# Mutating a minibinder against a Faecalitalea cylindroides DUF6751 protein

The target was a DUF6751 family protein from Faecalitalea cylindroides, possibly a single domain of it.

Target sequence: MPNPNYTHTITLFHKTIVDKKEVWKASVLSNCFYKCETTVSQNGTDVTKSNTYTVRIPQVSIDVSMDDIIVYGSVNDEIGQGMNATQLLHKYKPDAFRVTSISDNTRYRFGKHIRLGG

Its site combined strand residues (Phe33, Lys35, Glu37, Arg56, Arg115), an N-terminal loop from Met1 to Tyr6, and a loop from Asn105 to His113, giving a surface rich in aromatic and basic side chains.

The starting minibinder had 84 residues: MSEQERVEIAKRWIERDYKEYGFKVDSIEFKAEKSKTELEFIANLTDEKGKTGYVILEVEFPTPDSADNQSVFMDGANGADFFN

Backbone model:
Amino acid sequence: MPNPNYTHTITLFHKTIVDKKEVWKASVLSNCFYKCETTVSQNGTDVTKSNTYTVRIPQVSIDVSMDDIIVYGSVNDEIGQGMNATQLLHKYKPDAFRVTSISDNTRYRFGKHIRLGG
Amino acid sequence: MSEQERVEIAKRWIERDYKEYGFKVDSIEFKAEKSKTELEFIANLTDEKGKTGYVILEVEFPTPDSADNQSVFMDGANGADFFN
Repeated sequence: MPNPNYTHTITLFHKTIVDKKEVWKASVLSNCFYKCETTVSQNGTDVTKSNTYTVRIPQVSIDVSMDDIIVYGSVNDEIGQGMNATQLLHKYKPDAFRVTSISDNTRYRFGKHIRLGG
Repeated sequence: MSEQERVEIAKRWIERDYKEYGFKVDSIEFKAEKSKTELEFIANLTDEKGKTGYVILEVEFPTPDSADNQSVFMDGANGADFFN
């Protein structure tokens, strides 16, 4: 039975370096898991609010690295034609994030996926 | 649903899945409520050859009050040679 929470579509903006320049490739990935949770922390009188993002991609060969950008849904923007990565994040906030952690769960016999955090 | 109710439901999902995969489920330890929709567990398993190991599991609920979906994600184990 397929995992019932793999129902989301995301767009992955993957950064590479070609001839000493950043080149971004957008890929629309279906059947992923996407979650955004607001965490409120109180330490004495200080209140901190942050969004925590989790994406799980049930594929074993996805080119993804730190500082890539995930946007919820299927979008057709391109980074590099009058839009930079910061502008893309702003455009889709809070439905976009920069990848800050990667967990490779593809080396096991079952439950294979890549978990991305931001 | 209460945290304890979600924990009990999640343990049944874990036990069902890992028995179907061919393991004896020796124990399931609730580790943390990461949110009302995400619980973390460690399951201790014995494979068909009698080798023991564990998996780190994240169980996702669709809402805090719904158990309509089964969503057990493996986020770690005690080594690839146990599960490769």

All structures and effects on binding here are a model's predictions, plausible but unmeasured. Each mutant of the binder was compared with the reference, the best design up to that point.

## F73M and A80Y

The F73M/A80Y mutant underperformed the starting design in silico. Phe73, on the binder's fourth strand, had rested against the target's Asn3, Tyr6, Phe33 and Arg56, while loop residue Ala80 had only grazed its Arg107 and Tyr108. The mutant could not be placed reliably, and the two mutations' effects could not be separated.

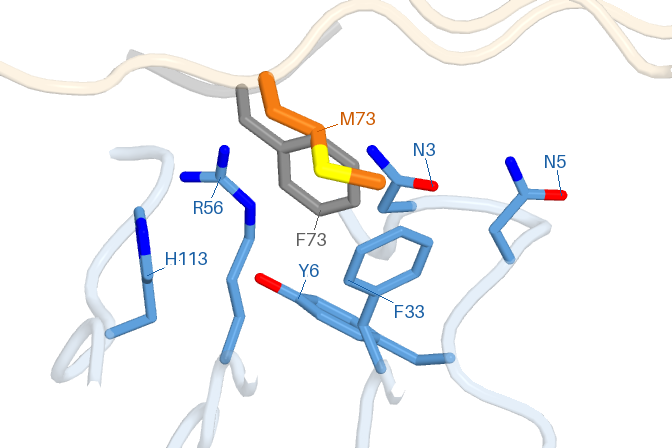
F73M near the target's Tyr6, Phe33 and Arg56, with the old side chain gray, the new one orange and target residues blue. Each close-up shows one of several predicted models, with close polar atoms joined by dashes; only those that persist from model to model count as bonds in the text.

## Q70Y

Q70Y performed on par with the reference in silico and was not kept. This loop position went from brushing the target's Pro4 to brushing its Asn5, and binder Phe73 lost contact with target Asn3. The new ring apparently found little surface to cover.

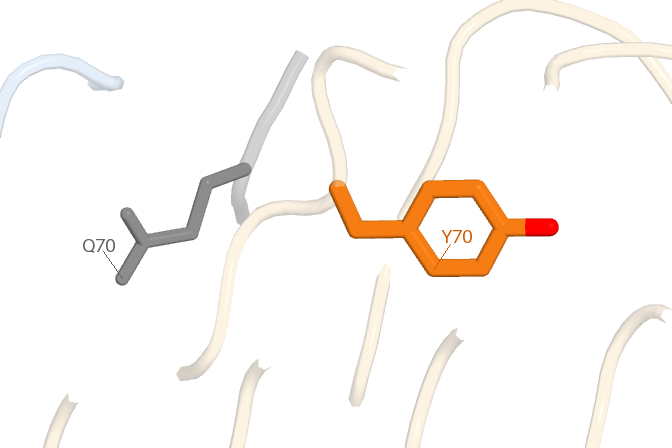
Q70Y, with the old binder laid onto the new pose and no target residue near enough to draw.

## Y21I and S71I

Together, Y21I and S71I underperformed in silico. Tyr21, in the binder's first helix, had leaned on target Phe110, and fourth-strand Ser71 had hydrogen-bonded to target Asn5. Isoleucine offers neither a ring nor a hydroxyl, so either loss could explain the uncertain binding mode.

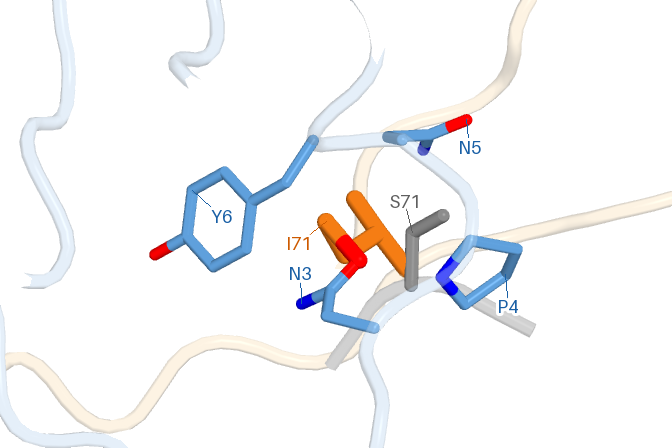
S71I beside the target's Asn3, Pro4, Asn5 and Tyr6.

## M74F and A77Y

Pairing M74F with A77Y gave a mutant that underperformed in silico. Both fourth-strand positions had touched target Tyr108. No dependable complex emerged, perhaps because the added rings crowded that loop.

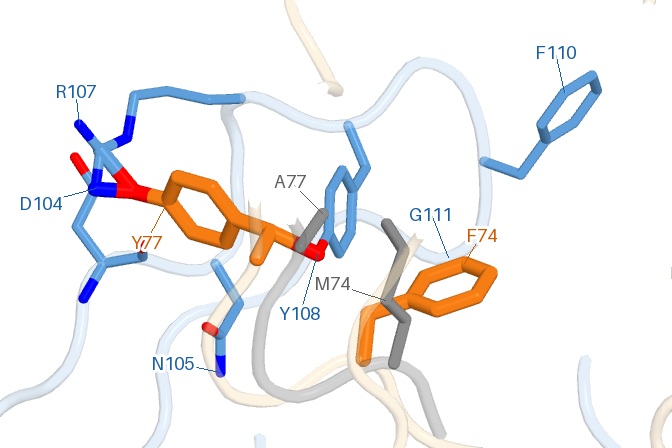
M74F and A77Y near the target's Asn105, Tyr108 and Phe110.

## S35Y and A77Y

S35Y with A77Y also underperformed in silico, leaving the placement unresolved. The binder's first-strand Ser35 had hydrogen-bonded to target Glu37, and Ala77 had sat against target Tyr108. Both small residues may occupy tight spaces, though neither mutation was tested alone.

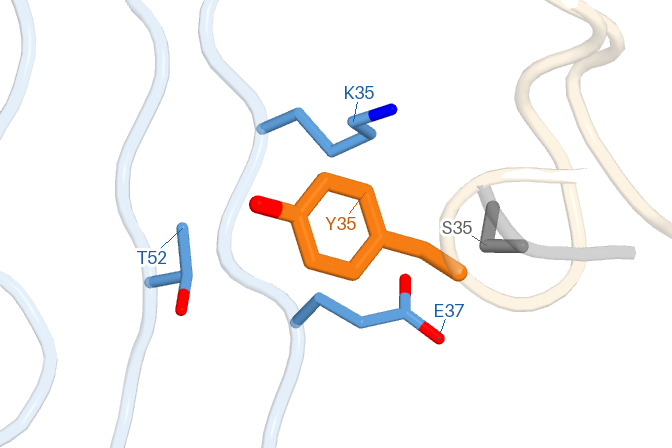
S35Y near the target's Lys35, Glu37 and Thr52.

## F73V

On its own, F73V underperformed in silico, with no trustworthy docking. Valine is hydrophobic, but probably too short to span the target's Tyr6, Phe33 and Arg56 as the phenyl ring had.

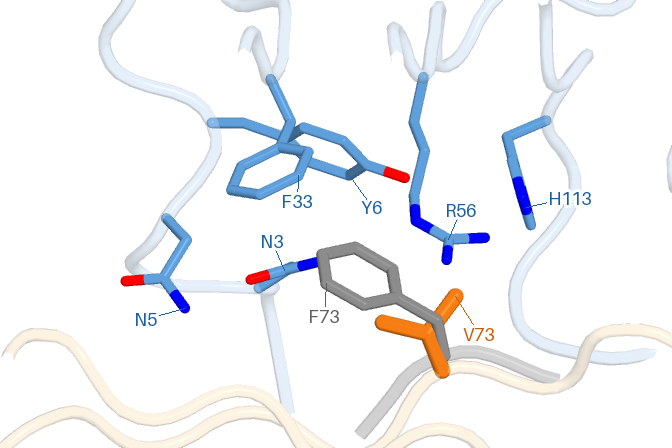
F73V among the target's Tyr6, Phe33 and Arg56.

## Y21I and F73Q

The Y21I/F73Q combination underperformed the reference in silico. It removed one binder ring from target Phe110 and another from the patch around target Tyr6 and Phe33. Either loss might account for the poorly defined complex.

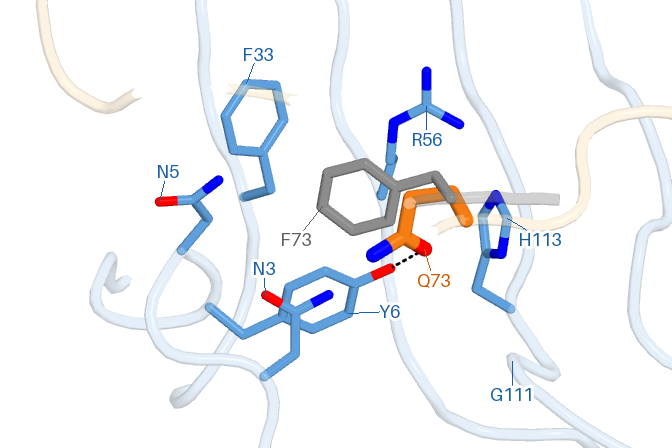
F73Q facing the target's Tyr6, Phe33 and Arg56.

## M74K

M74K underperformed in silico, and its position on the target was uncertain. Methionine had lain against target Tyr108. Lysine presumably brought an unwelcome positive charge to an aromatic loop that already carried arginines.

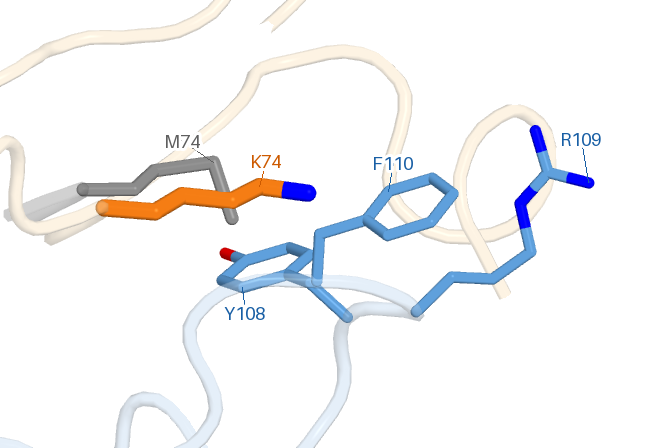
M74K beside the target's Tyr108, Arg109 and Phe110.

## F73H

With F73H, the binder underperformed in silico and lacked a reliable orientation. Histidine kept a flat ring, but a smaller, more polar one, suggesting that the target's Tyr6 and Phe33 favored phenylalanine's size and hydrophobicity.

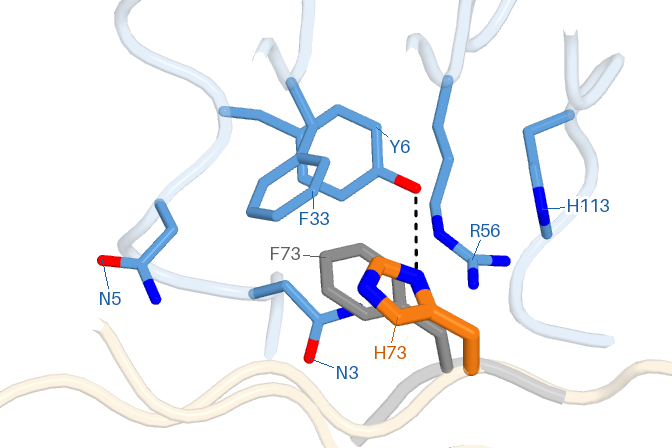
F73H near the target's Tyr6, Phe33 and Arg56.

## F23W

F23W roughly matched the reference in silico and was set aside. The larger ring at this loop position kept the contact with target Phe110 and reached target Arg109, which also formed a salt bridge with binder Glu48. These additions brought no clear predicted benefit.

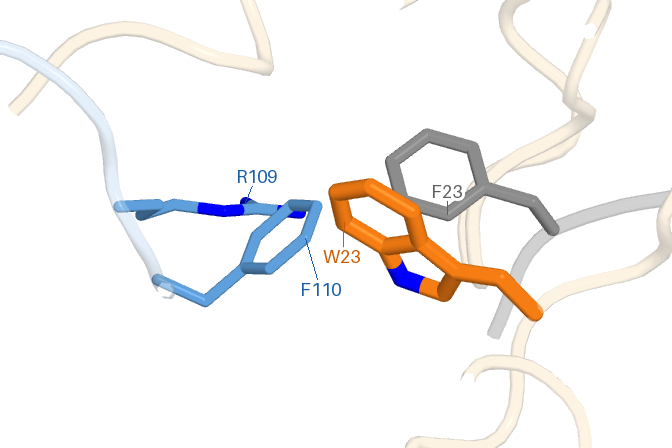
F23W beside the target's Arg109 and Phe110.

## S35R and N69V

Combined, S35R and N69V underperformed in silico, giving no convincing complex. Binder Ser35 had hydrogen-bonded to target Glu37, whereas loop residue Asn69 had merely skimmed target Asn5. Arginine might have paired with the glutamate, but could also have been repelled by the target's nearby Lys35.

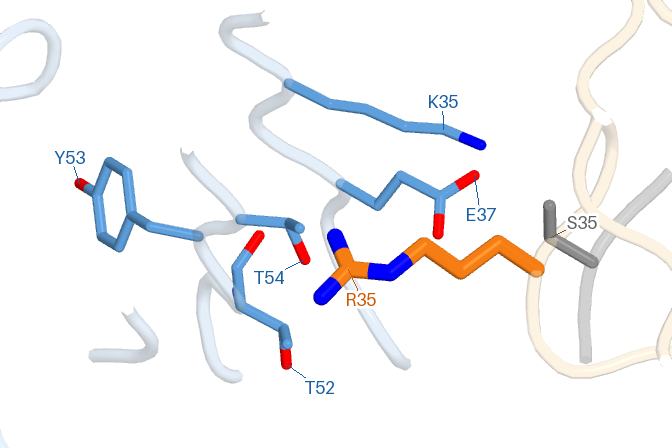
S35R near the target's Lys35 and Glu37, with the mutant laid onto the earlier design's pose.

## F73Q

F73Q alone underperformed in silico, again without a settled binding mode, so Y21I was not needed for a setback. As with valine and histidine, the likely cost was losing a large nonpolar ring against the target's Tyr6 and Phe33.

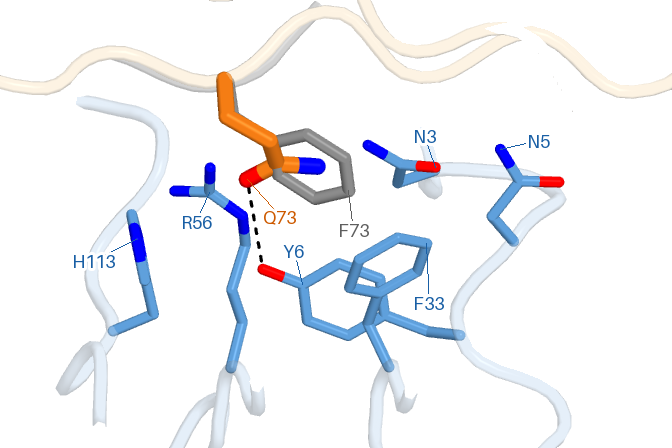
F73Q among the target's Asn3, Tyr6, Phe33 and Arg56.

## F83E

In silico, F83E ran about level with the reference and was not retained. Glutamate in this C-terminal loop still touched target Tyr108, and binder Asp81 gained a backbone hydrogen bond to target Arg109. A ring seemed dispensable here.

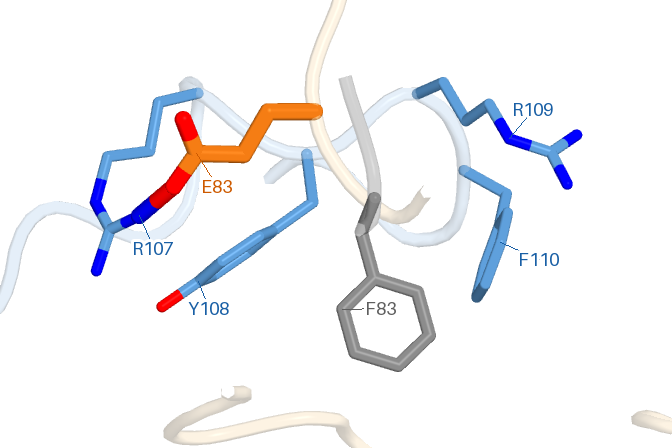
F83E near the target's Arg107, Tyr108 and Arg109.

## M74V

M74V outperformed the reference by a wide margin in silico and replaced it. Methionine had touched target Tyr108; valine also reached Phe110 and Gly111, and made a backbone hydrogen bond to Asn105. Binder Val55 met target Phe110 too.

Short, branched valine suits strands and probably let this one settle closer to the loop, consistent with the setbacks for lysine and, less directly, phenylalanine. The gain came although binder Thr37 lost its hydrogen bonds to target Lys35 and Glu37, and binder Glu38 its salt bridge to target Arg56.

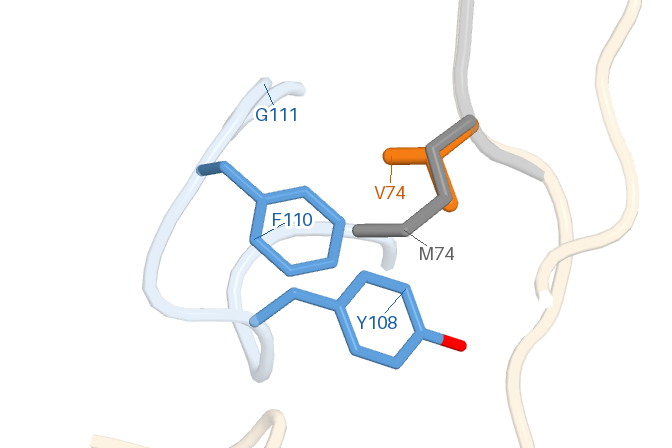
M74V against the target's Tyr108, Phe110 and Gly111.

## Y21L and D81L

Added to the M74V reference, Y21L and D81L underperformed badly in silico. Binder Tyr21 had rested on target Phe110, and loop residue Asp81 had made a backbone hydrogen bond to target Arg109. The complex became uncertain, possibly through losing the ring or an acid near that basic loop.

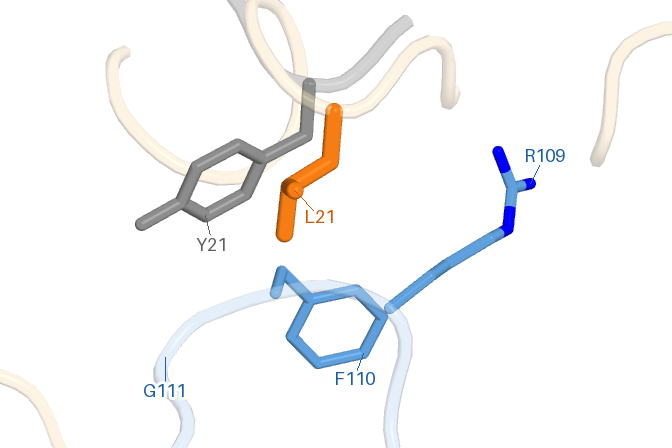
Y21L near the target's Arg109, Phe110 and Gly111, with the mutant laid onto the earlier design's pose.

## D17L and E60D

D17L with E60D greatly outperformed the M74V design in silico and became the reference. In the first helix, Asp17 had made no consistent target contact, whereas leucine lay against target Asn3. On the third strand, Asp60 kept glutamate's contact with target Phe33 and salt bridge to Lys35, and now nestled against that lysine, but lost a backbone hydrogen bond to Asn5.

Binder Thr37 regained its hydrogen bonds to target Lys35 and Glu37, and binder Glu38 also leaned on that lysine. Binder Tyr18 and Val55 left target Phe110, and binder Ser71 lost a hydrogen bond to target Asn3. New helix packing, a snugger fit around the lysine, or both may explain the gain.

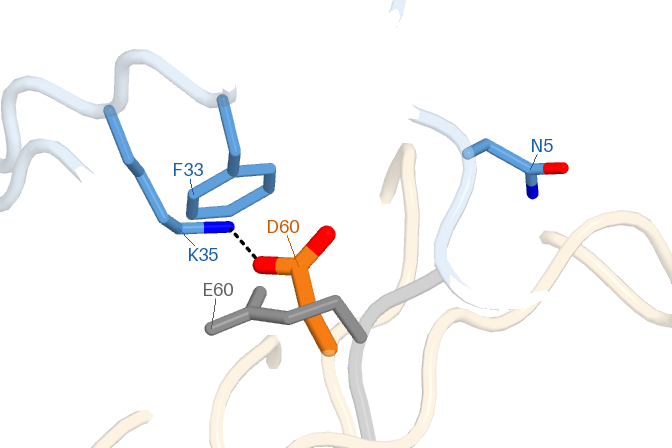
E60D beside the target's Asn5, Phe33 and Lys35.

## D60W and S71T

The D60W/S71T mutant heavily underperformed the new reference in silico. Trp60 touched target Asn5 and Phe33 but gave up the salt bridge to Lys35. Thr71 reached target Asn3 and kept the Pro4 contact and the hydrogen bond to Asn5's backbone, but lost serine's other bond to Asn5.

Binder Thr37 and Glu38 also lost contacts around target Lys35. The binder's tail gained contacts with target Arg107 and Arg109, which apparently could not offset the disrupted polar network.

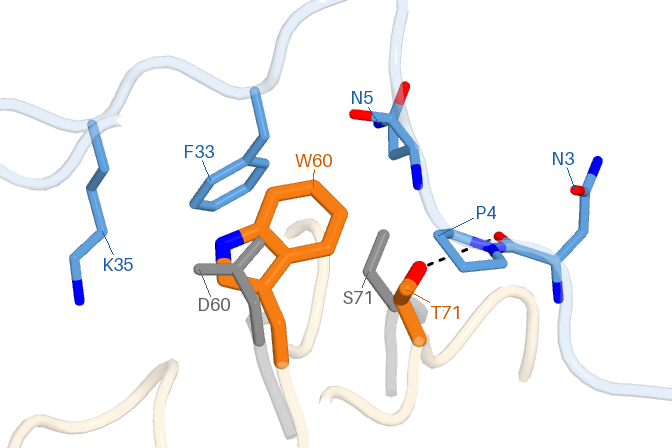
S71T and D60W near the target's Pro4, Asn5, Phe33 and Lys35.

## D60E and V72R

D60E plus V72R underperformed sharply in silico, with no credible placement. Binder Asp60 had paired with target Lys35, and fourth-strand Val72 had made a backbone hydrogen bond to target Asn3. Glutamate had been compatible with earlier complexes, so arginine may have disturbed the strand, although reversing E60D could also have contributed.

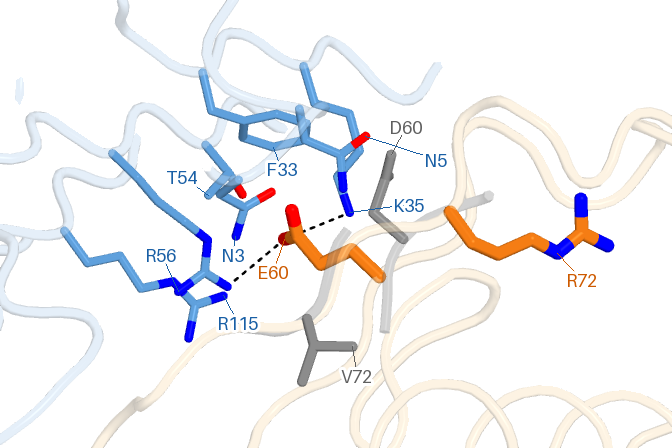
D60E and V72R near the target's Asn3, Phe33, Lys35 and Arg56.

## What the predictions favored

The best design carried D17L, E60D and M74V. It far outperformed the start in silico, with a confidently predicted interface.

Final sequence: MSEQERVEIAKRWIERLYKEYGFKVDSIEFKAEKSKTELEFIANLTDEKGKTGYVILEVDFPTPDSADNQSVFVDGANGADFFN

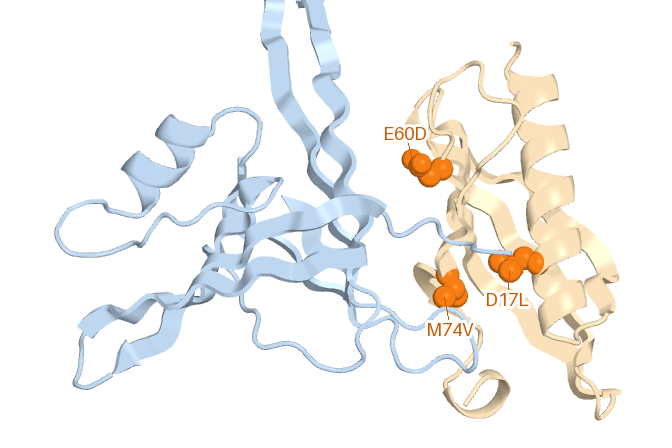
The final complex, with the target pale blue, the binder pale orange and the side chains that differ from the start as orange spheres.

The predictions favored a binder anchored by its fourth strand. Position 73 preferred phenylalanine against the target's Tyr6, Phe33 and Arg56, and position 74 a compact hydrophobic valine against its Tyr108 loop. Alongside them, binder Ser71 and the Val72 backbone hydrogen-bonded to the target's N-terminal loop, and binder Asp75 paired with target Arg56 and Arg115, though that acid was never varied.

Around this core, the favored design placed a short acid at 60 against target Lys35, small hydroxyl residues at 35 and 37 by target Glu37, leucine at 17 against target Asn3, and rings at 21 and 23 over target Phe110. Support for Leu17, Asp60, Tyr21 and Ser35 came only from paired mutations.

The predictions argued against smaller or polar residues at 73 and lysine at 74 and, more tentatively, against bulk at 35, 60, 71, 74 or 77. The substitutions tried at 23, 70 and 83 changed little, and extra peripheral contacts did not by themselves improve predicted binding.